# Side-chain changes in a minibinder for glutathione-specific gamma-glutamylcyclotransferase

The target is glutathione-specific gamma-glutamylcyclotransferase from Enterobacterales.

Target sequence: MFGRLGVGRYLSDDERHASMLEMLQSRPEGEGIWIFAYGSLIWNPALEFDLSYRGVLKNWKRAFCMKLTAGRATGDSHGRMLALVPGTGTEGIAYRLRENDLQYELVVLWKREMSTTSYIPKWEQVELYNGEVITALVFVMSQNDANFDCNYESENVAECIARAQGPLGTNADYLHRLNNALEENNVTDEYILQLAEKVAKMHACKEHLQ

Starting binder sequence: MFTKEEKKEIIKKFKIIFEIAENDIQIFDLVKQYLSKMGDAKYYALLFKIYRRSVKNPDKTFKEVVEEVIEELEQ

Structure prediction before any mutation:
């Protein structure tokens, strides 16, 4: 059975399915469920939904707090990936999945988001820009995860993001694509803007000296 | 529709992913890292196709699912 073998921090198919069922058993009342997108789900939801609104997720903020050791980084030169940590709020997009689509769409979502122990699924309140407050499913950083690094302020991570690269590309490219996607969707995040500017400045300075 | 050059590059990256991944589950994470390209709908469509095939074929490994996609790109 594919995925029956969990390996270190990687979840098996059975573990992902159990996680999904636990969240369904505690779902909020109402038709369908809301998903809150703050990263790649914004520009590539790849889910069937019937409603979408911009909104603010309370008590969380974006941070490049997850160590990246492969792909756009290597084991010898770590990069960073995006997640949510406790904070004062962050803007994103809420999507509502239709009730009849839940089982299939959530299985796909868990395959996409829950490959490892790095994320924790939660039900959190989102204030939509249409004035409604809804409860949405969101995947946040596990601060107990081996890849969690609390040193995520922009001045502390900019250099490693600017430097990290691997066979699939650079860590900086990931950051700039995220920043562009937020801007294109009219989502404001000062931490991401500051970080993208710092990394771009480091690259511009290096090219000028060469 | 991918060009011949784009197909070659995708296949090359998928094969690199097979070599660098620590386990089958990480193959999926690395494919996601590679195919999550901003503003390029055909790459997202390919990623979504891989997700759906994996879900519909629970007895296949991620590597097997990606190998099938490679074969389709070669056609």
């Amino acid at each position: 059975m594919f995925g029956r073998l969990g390996v270190g921090r990687y979840l098996s198919d059975d573990e992902r399915h159990a996680s999904m069922l636990e969240m369904l058993q505690s779902r909020p009342e109402g038709e369908g469920i809301w998903i809150f997108a703050y990263g790649s789900l914004i520009w590539n939801p790849a889910l069937e939904f019937d409603l979408s609104y911009r909104g603010v997720l309370k008590n969380w903020k974006r941070a490049f707090c997850m160590k990246l050791t492969a792909g756009r980084a290597t084991g010898d030169s770590h990069g960073r990936m995006l997640a949510l940590v406790p904070g004062t709020g962050t803007e994103g997009i809420a999507y509502r999945l239709r009730e009849n689509d839940l089982q299939y769409e959530l299985v796909v979502l868990w395959k996409r988001e829950m490959s490892t122990t790095s994320y924790i699924p939660k039900w959190e309140q989102v204030e939509l820009y249409n004035g409604e407050v809804i409860t949405a499913l969101v995947f946040v950083m596990s601060q107990n995860d081996a890849n969690f690094d609390c040193n995520y302020e922009s001045e502390n991570v900019a250099e490693c993001i600017a430097r990290a690269q691997g066979p699939l590309g650079t860590n900086a490219d990931y950051l700039h694509r995220l920043n562009n996607a937020l801007e294109e969707n009219n989502v404001t995040d000062e931490y991401i803007l500051q970080l993208a500017e710092k990394v771009a400045k480091m690259h511009a300075c290096k090219e000028h000296l060469q | 529709m991918f060009t011949k050059e784009e197909k070659k590059e995708i296949i090359k990256k998928f094969k690199i992913i097979f070599e660098i991944a620590e386990n089958d589950i990480q193959i999926f994470d690395l494919v996601k890292q590679y195919l999550s390209k901003m503003g390029d709908a055909k790459y997202y469509a390919l990623l979504f196709k891989i997700y759906r095939r994996s879900v519909k074929n629970p007895d296949k490994t991620f590597k097997e699912v990606v190998e099938e996609v490679i074969e389709e790109l070669e056609q």

All structures and outcomes here are computed predictions, plausible but unverified by measurement.

## I to W at position 17

Would a variant with I to W at position 17 outcompete the starting binder, our first baseline? No, it is predicted to lose badly.

In the binder's first helix, I17 rests against target L168. With tryptophan, the binder cannot be placed reliably on the target, suggesting that the large ring does not fit.

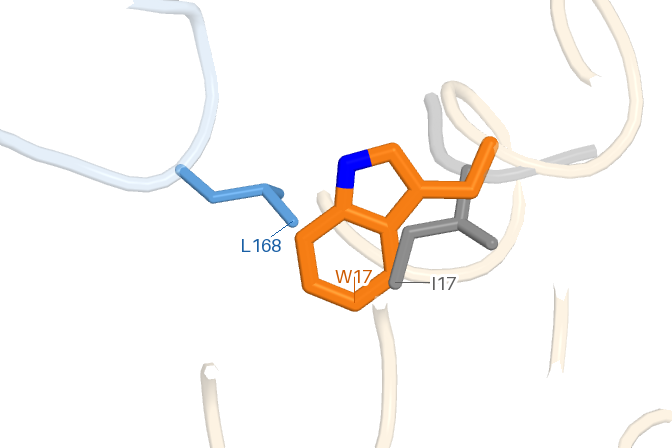
I to W at position 17 near target L168, laid onto the baseline pose, with the old side chain gray, the new one orange and target residues blue. Here and below, any dashes link polar atoms that lie close in one sampled model; the text goes by what most predictions agree on, which may be fewer bonds.

## S to L at position 54

Is the binder improved by S to L at position 54? It appears not; predicted binding stays about the same.

S54, in the binder's third helix, hydrogen-bonds to target K111, whereas leucine finds no lasting partner. Binder Q26 also loses its bond to target Y10, while binder M38 gains contact with target L178. The serine's bond seems dispensable.

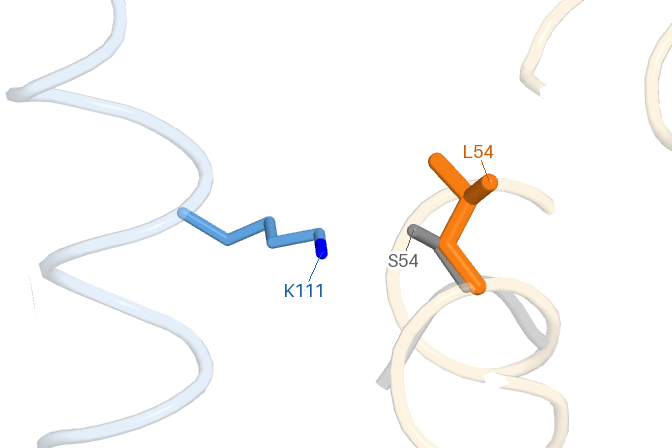
S to L at position 54, with target K111.

## R to N at position 52

Would you keep or drop R to N at position 52? Drop it; predicted binding suffers greatly.

From the third helix, binder R52 lies against target Y104, hydrogen-bonds to it and forms a salt bridge with target E105. Short, neutral asparagine only grazes Y104. The binder shifts, losing hydrogen bonds to target P167 and Y10. Arginine's reach and charge probably both matter.

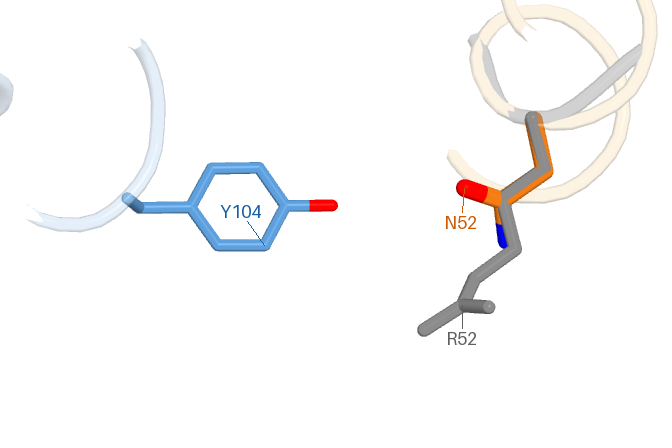
R to N at position 52 near target Y104, with the old binder laid onto the new pose.

## L to H at position 30

Is L to H at position 30 beneficial, detrimental or neutral? Strongly detrimental, by prediction.

L30, in the binder's second helix, nestles against target A70 and L168. Histidine retains only L168, and contacts with target Y10 and A181 disappear elsewhere. A polar ring seems a poor match for this nonpolar patch.

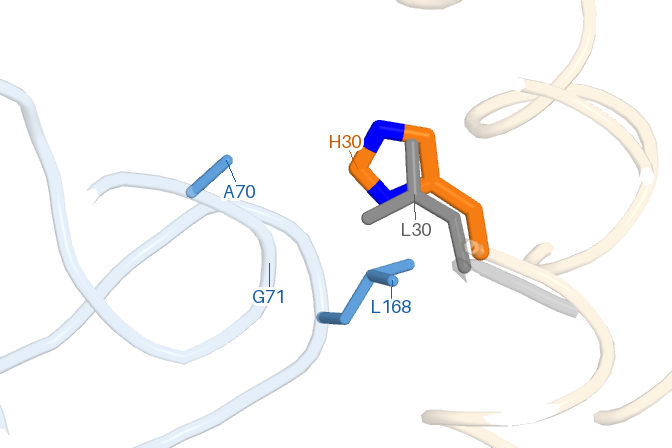
L to H at position 30, with target A70, G71 and L168.

## R to I at position 52

Is R to I at position 52 expected to increase affinity? No; a large decrease is expected.

Isoleucine can supply neither arginine's hydrogen bond to target Y104 nor its salt bridge with E105, and no dependable binding arrangement emerges. Like asparagine, it may simply lack the necessary length and charge.

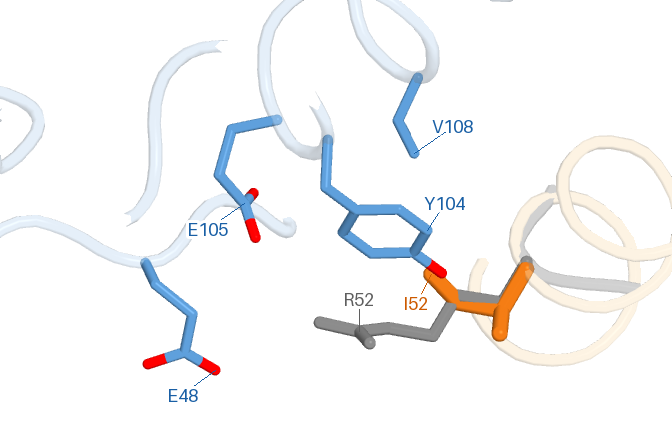
R to I at position 52, laid onto the baseline pose, with target E48, Y104, E105 and V108.

## K to Q at position 32

Would a variant with K to Q at position 32 outcompete the baseline? No, it is predicted to lose.

Binder K32, in the second helix, bonds to the backbone of target R112 and pairs with E113. Glutamine preserves the backbone bond and leans on R112, but cannot form the salt bridge. That may explain the decline, although contacts with target Y10 and W43 are also lost elsewhere.

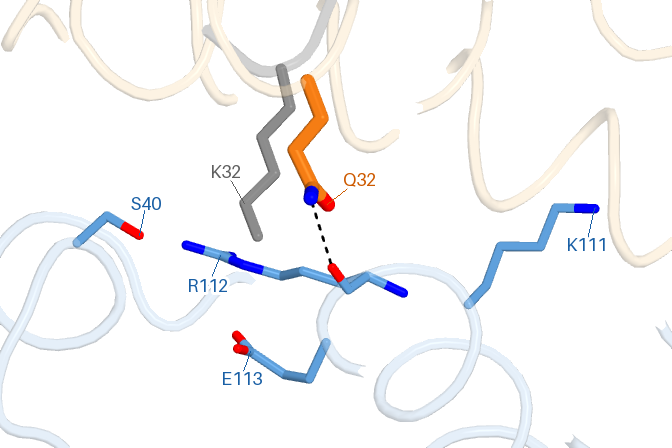
K to Q at position 32, with target S40, K111, R112 and E113.

## I to F at position 17

Is the binder improved by I to F at position 17? It appears not; modelled binding worsens sharply.

Phenylalanine is hydrophobic, like the isoleucine that meets target L168, yet the binder's placement becomes uncertain. As with tryptophan, shape and bulk are the likely problems.

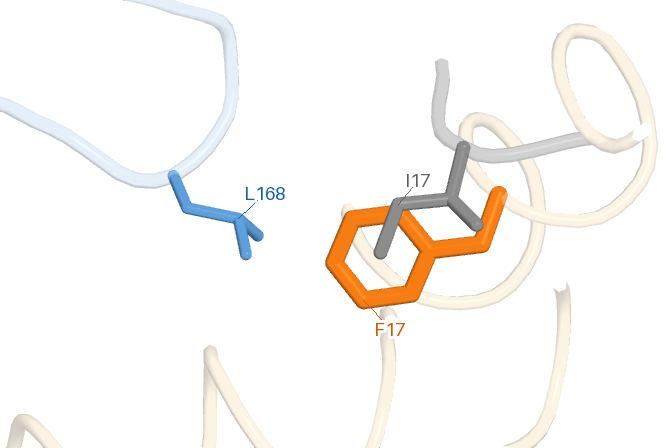
I to F at position 17, with target L168.

## K to G at position 37

Would you keep or drop K to G at position 37? Keep it; predicted binding improves, and this variant becomes the baseline.

Binder K37, in the second helix, lies against target R177, another positive residue. Glycine only brushes target R72, Y174 and R177. The binder resettles, bringing its F28, K32 and Y44 against target S115, R112 and S40, respectively, while giving up some contact with Y10. Relief of repulsion or crowding may permit this fit.

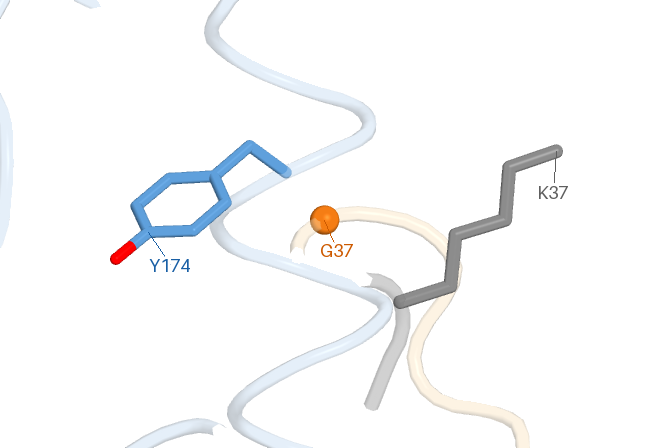
K to G at position 37 near target Y174, with the old binder laid onto the new pose.

## Q to Y at position 33

Which label fits Q to Y at position 33: beneficial, detrimental or neutral? Detrimental, according to the prediction.

From the second helix, binder Q33 hydrogen-bonds to the backbone of target A70 and R72 and touches L68 and G71. Tyrosine trades all this for contact with target M81. The slender amide probably suits this loop's backbone better than a ring does.

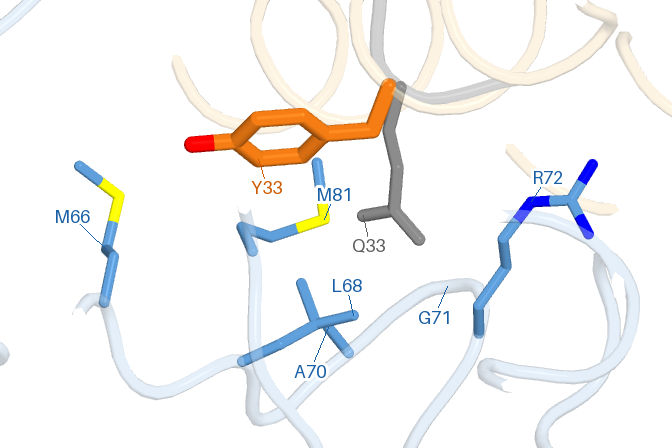
Q to Y at position 33, with target L68, A70, G71, R72 and M81.

## V to G at position 55

Is V to G at position 55 expected to increase affinity? No; a steep drop is expected.

Binder V55, in the third helix, sits against target Y104, V107 and V108. Glycine leaves that hydrophobic patch uncovered and scarcely reaches target K111. Its flexibility may also loosen the helix.

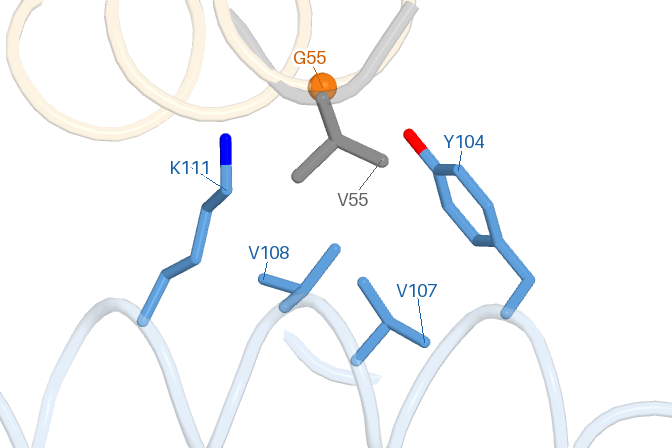
V to G at position 55, with target Y104, V107, V108 and K111.

## I to Y at position 17

Would a variant with I to Y at position 17 outcompete the baseline? No, it is predicted to fall far behind.

Where isoleucine meets target L168, tyrosine leaves the binder without a convincing placement. Tryptophan, phenylalanine and tyrosine all fare alike, which suggests that aromatic bulk does not fit here.

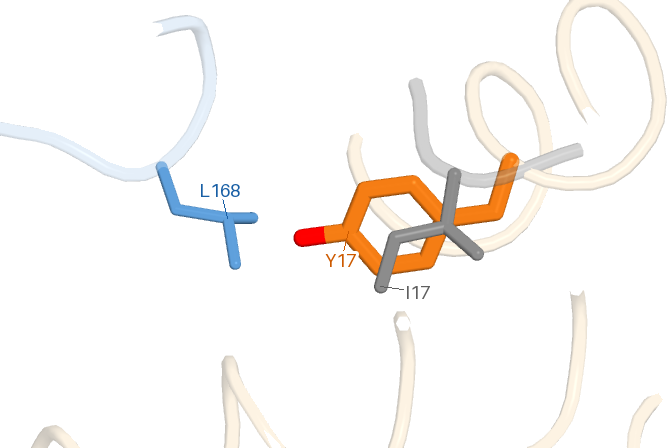
I to Y at position 17, with target L168.

## S to L at position 36 and V to Q at position 55

Is the binder improved by S to L at position 36 with V to Q at position 55? It appears not; predicted binding is much worse.

In the second helix, binder position 36 exchanges a backbone hydrogen bond to target W43 for packing against S40 and N44. Binder Q55 retains target Y104 and V108 but loses V107, and binder Y44 loses some packing. Polar glutamine may suit the hydrophobic patch poorly, but either change could be responsible.

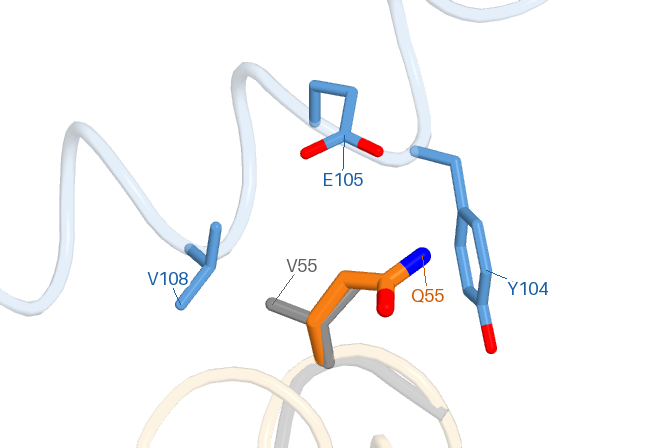
V to Q at position 55 near target Y104, E105 and V108, with the old binder laid onto the new pose.

## Y to I at position 51

Would you keep or drop Y to I at position 51? Keep it; modelled binding improves, so I51 joins G37 in the baseline.

In the third helix, binder Y51 contacts only target R112. Isoleucine meets target V108, K111 and R112, and binder V55 now reaches K111 too. The compact, branched side chain plausibly fits better against the valine and the carbon stems of the charged residues.

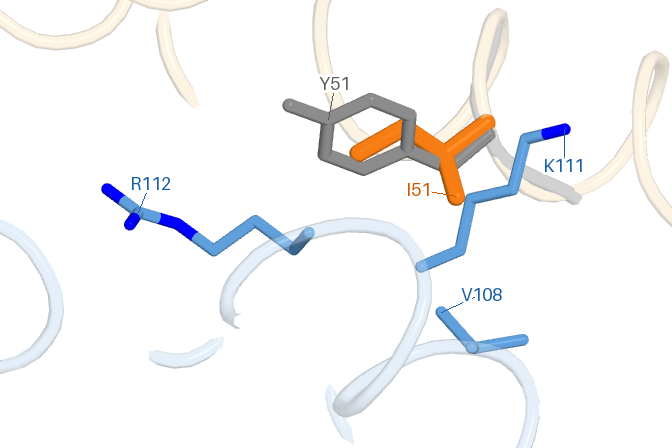
Y to I at position 51, with target V108, K111 and R112.

## Q to I at position 26

Is Q to I at position 26 beneficial, detrimental or neutral? Neutral, by prediction, so the baseline stands.

Both residues at this second-helix position merely skim target Y10, suggesting little is at stake. Elsewhere, among other rearrangements, target S115 swaps its hydrogen bond from binder D29 to binder K32.

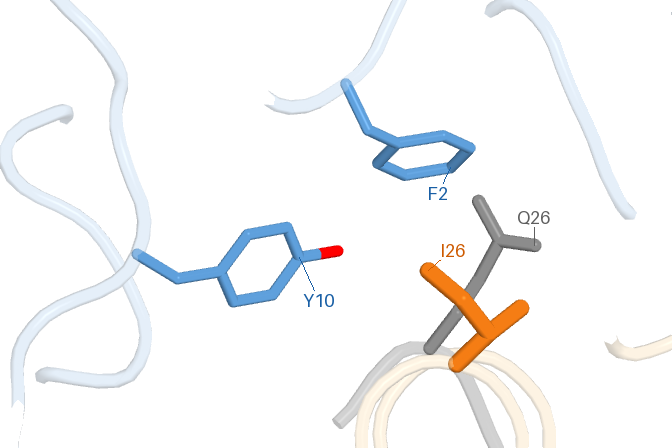
Q to I at position 26, with target F2 and Y10.

## D to W at position 40 and L to W at position 47

Are D to W at position 40 and L to W at position 47 together expected to increase affinity? No; a decrease is expected.

In a binder loop, position 40 hardly engages target W43 before or after. In the third helix, binder W47 presses against target R112, which leucine only grazes, while binder K32, S36 and I51 lose contacts with that arginine. The ring may displace better partners, though the two changes are not separated.

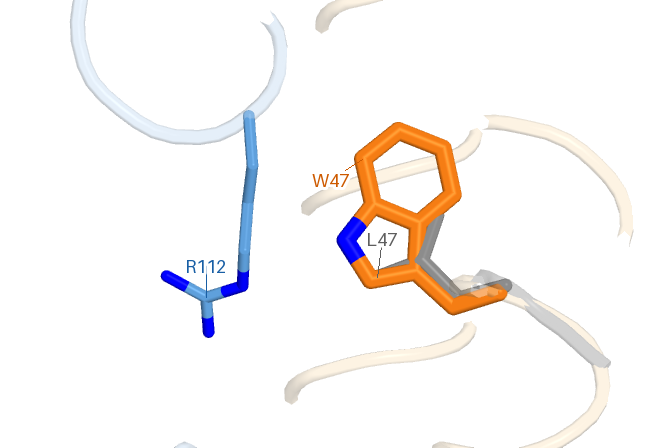
L to W at position 47, with target R112.

## I to E at position 51 and R to P at position 52

Would a variant with I to E at position 51 and R to P at position 52 outcompete the baseline? No, it is predicted to lose heavily.

Binder E51 retains target R112 but loses V108 and K111. Binder P52 gives up the salt bridge with target E105 and the bond to A46's backbone, and scarcely meets Y104. Proline may also distort the helix, but neither change can be blamed alone.

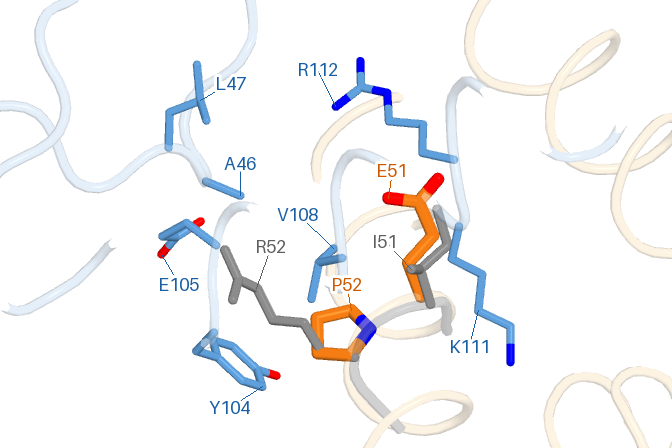
I to E at position 51 and R to P at position 52, with target A46, Y104, E105, V108, K111 and R112.

## I to D at position 25 and Y to L at position 44

Is the binder improved by I to D at position 25 with Y to L at position 44? It appears so; predicted binding improves, and both changes enter the baseline.

In the second helix, binder D25 touches target Y10 as isoleucine does. In the third, binder L44 stays against target S40, L41 and N44 but forgoes tyrosine's hydrogen bonds to S40 and R112. Binder D29 gains packing with target Y10, and binder K32 bonds to target S115. These contacts do not clearly explain the gain or which change supplies it.

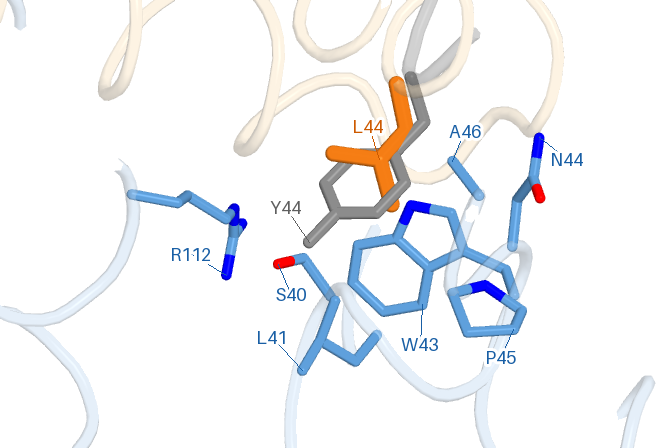
Y to L at position 44, with target S40, L41, N44, P45 and R112.

## I to F at position 20

Would you keep or drop I to F at position 20? Either way; predicted binding hardly shifts, and the baseline retains isoleucine.

Binder I20, in the first helix, only just reaches target P167. Phenylalanine rests against it more fully, but an added contact need not bring a benefit.

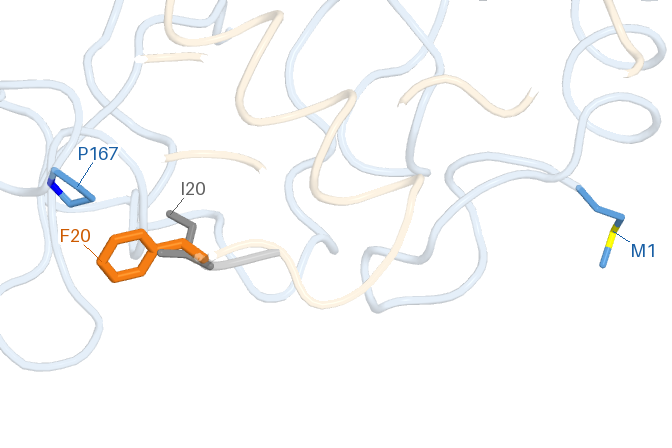
I to F at position 20, with target M1 and P167.

## What the predictions favor

The best design combines I to D at position 25, K to G at position 37, Y to L at position 44 and Y to I at position 51. It is predicted to bind far better than the start, with a confidently modelled interface.

Final binder sequence: MFTKEEKKEIIKKFKIIFEIAENDDQIFDLVKQYLSGMGDAKYLALLFKIIRRSVKNPDKTFKEVVEEVIEELEQ

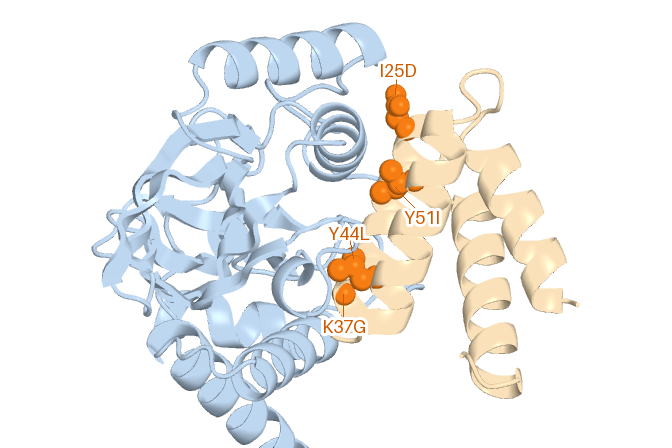
The final complex, with the target pale blue, the binder pale orange and side chains that differ from the start as orange spheres.

The predictions favor aliphatic side chains on two patches: binder I17 and L30 around target L168, and binder I51 and V55 along the target helix bearing V107 and V108. They also favor specific polar partners: binder Q33 for the backbone of target A70 and R72, binder K32 for target R112 and S115, and binder R52 for target E105. On the binder, glycine is preferred to lysine at 37, D25 and L44 are favored as a pair, and positions 20, 26 and 54 tolerate the changes tried.

The predictions argue against giving the binder aromatic rings at 17 or 33, histidine at 30, paired tryptophans at 40 and 47, uncharged replacements at 32 or 52, or a residue at 55 that leaves the target's hydrophobic patch bare.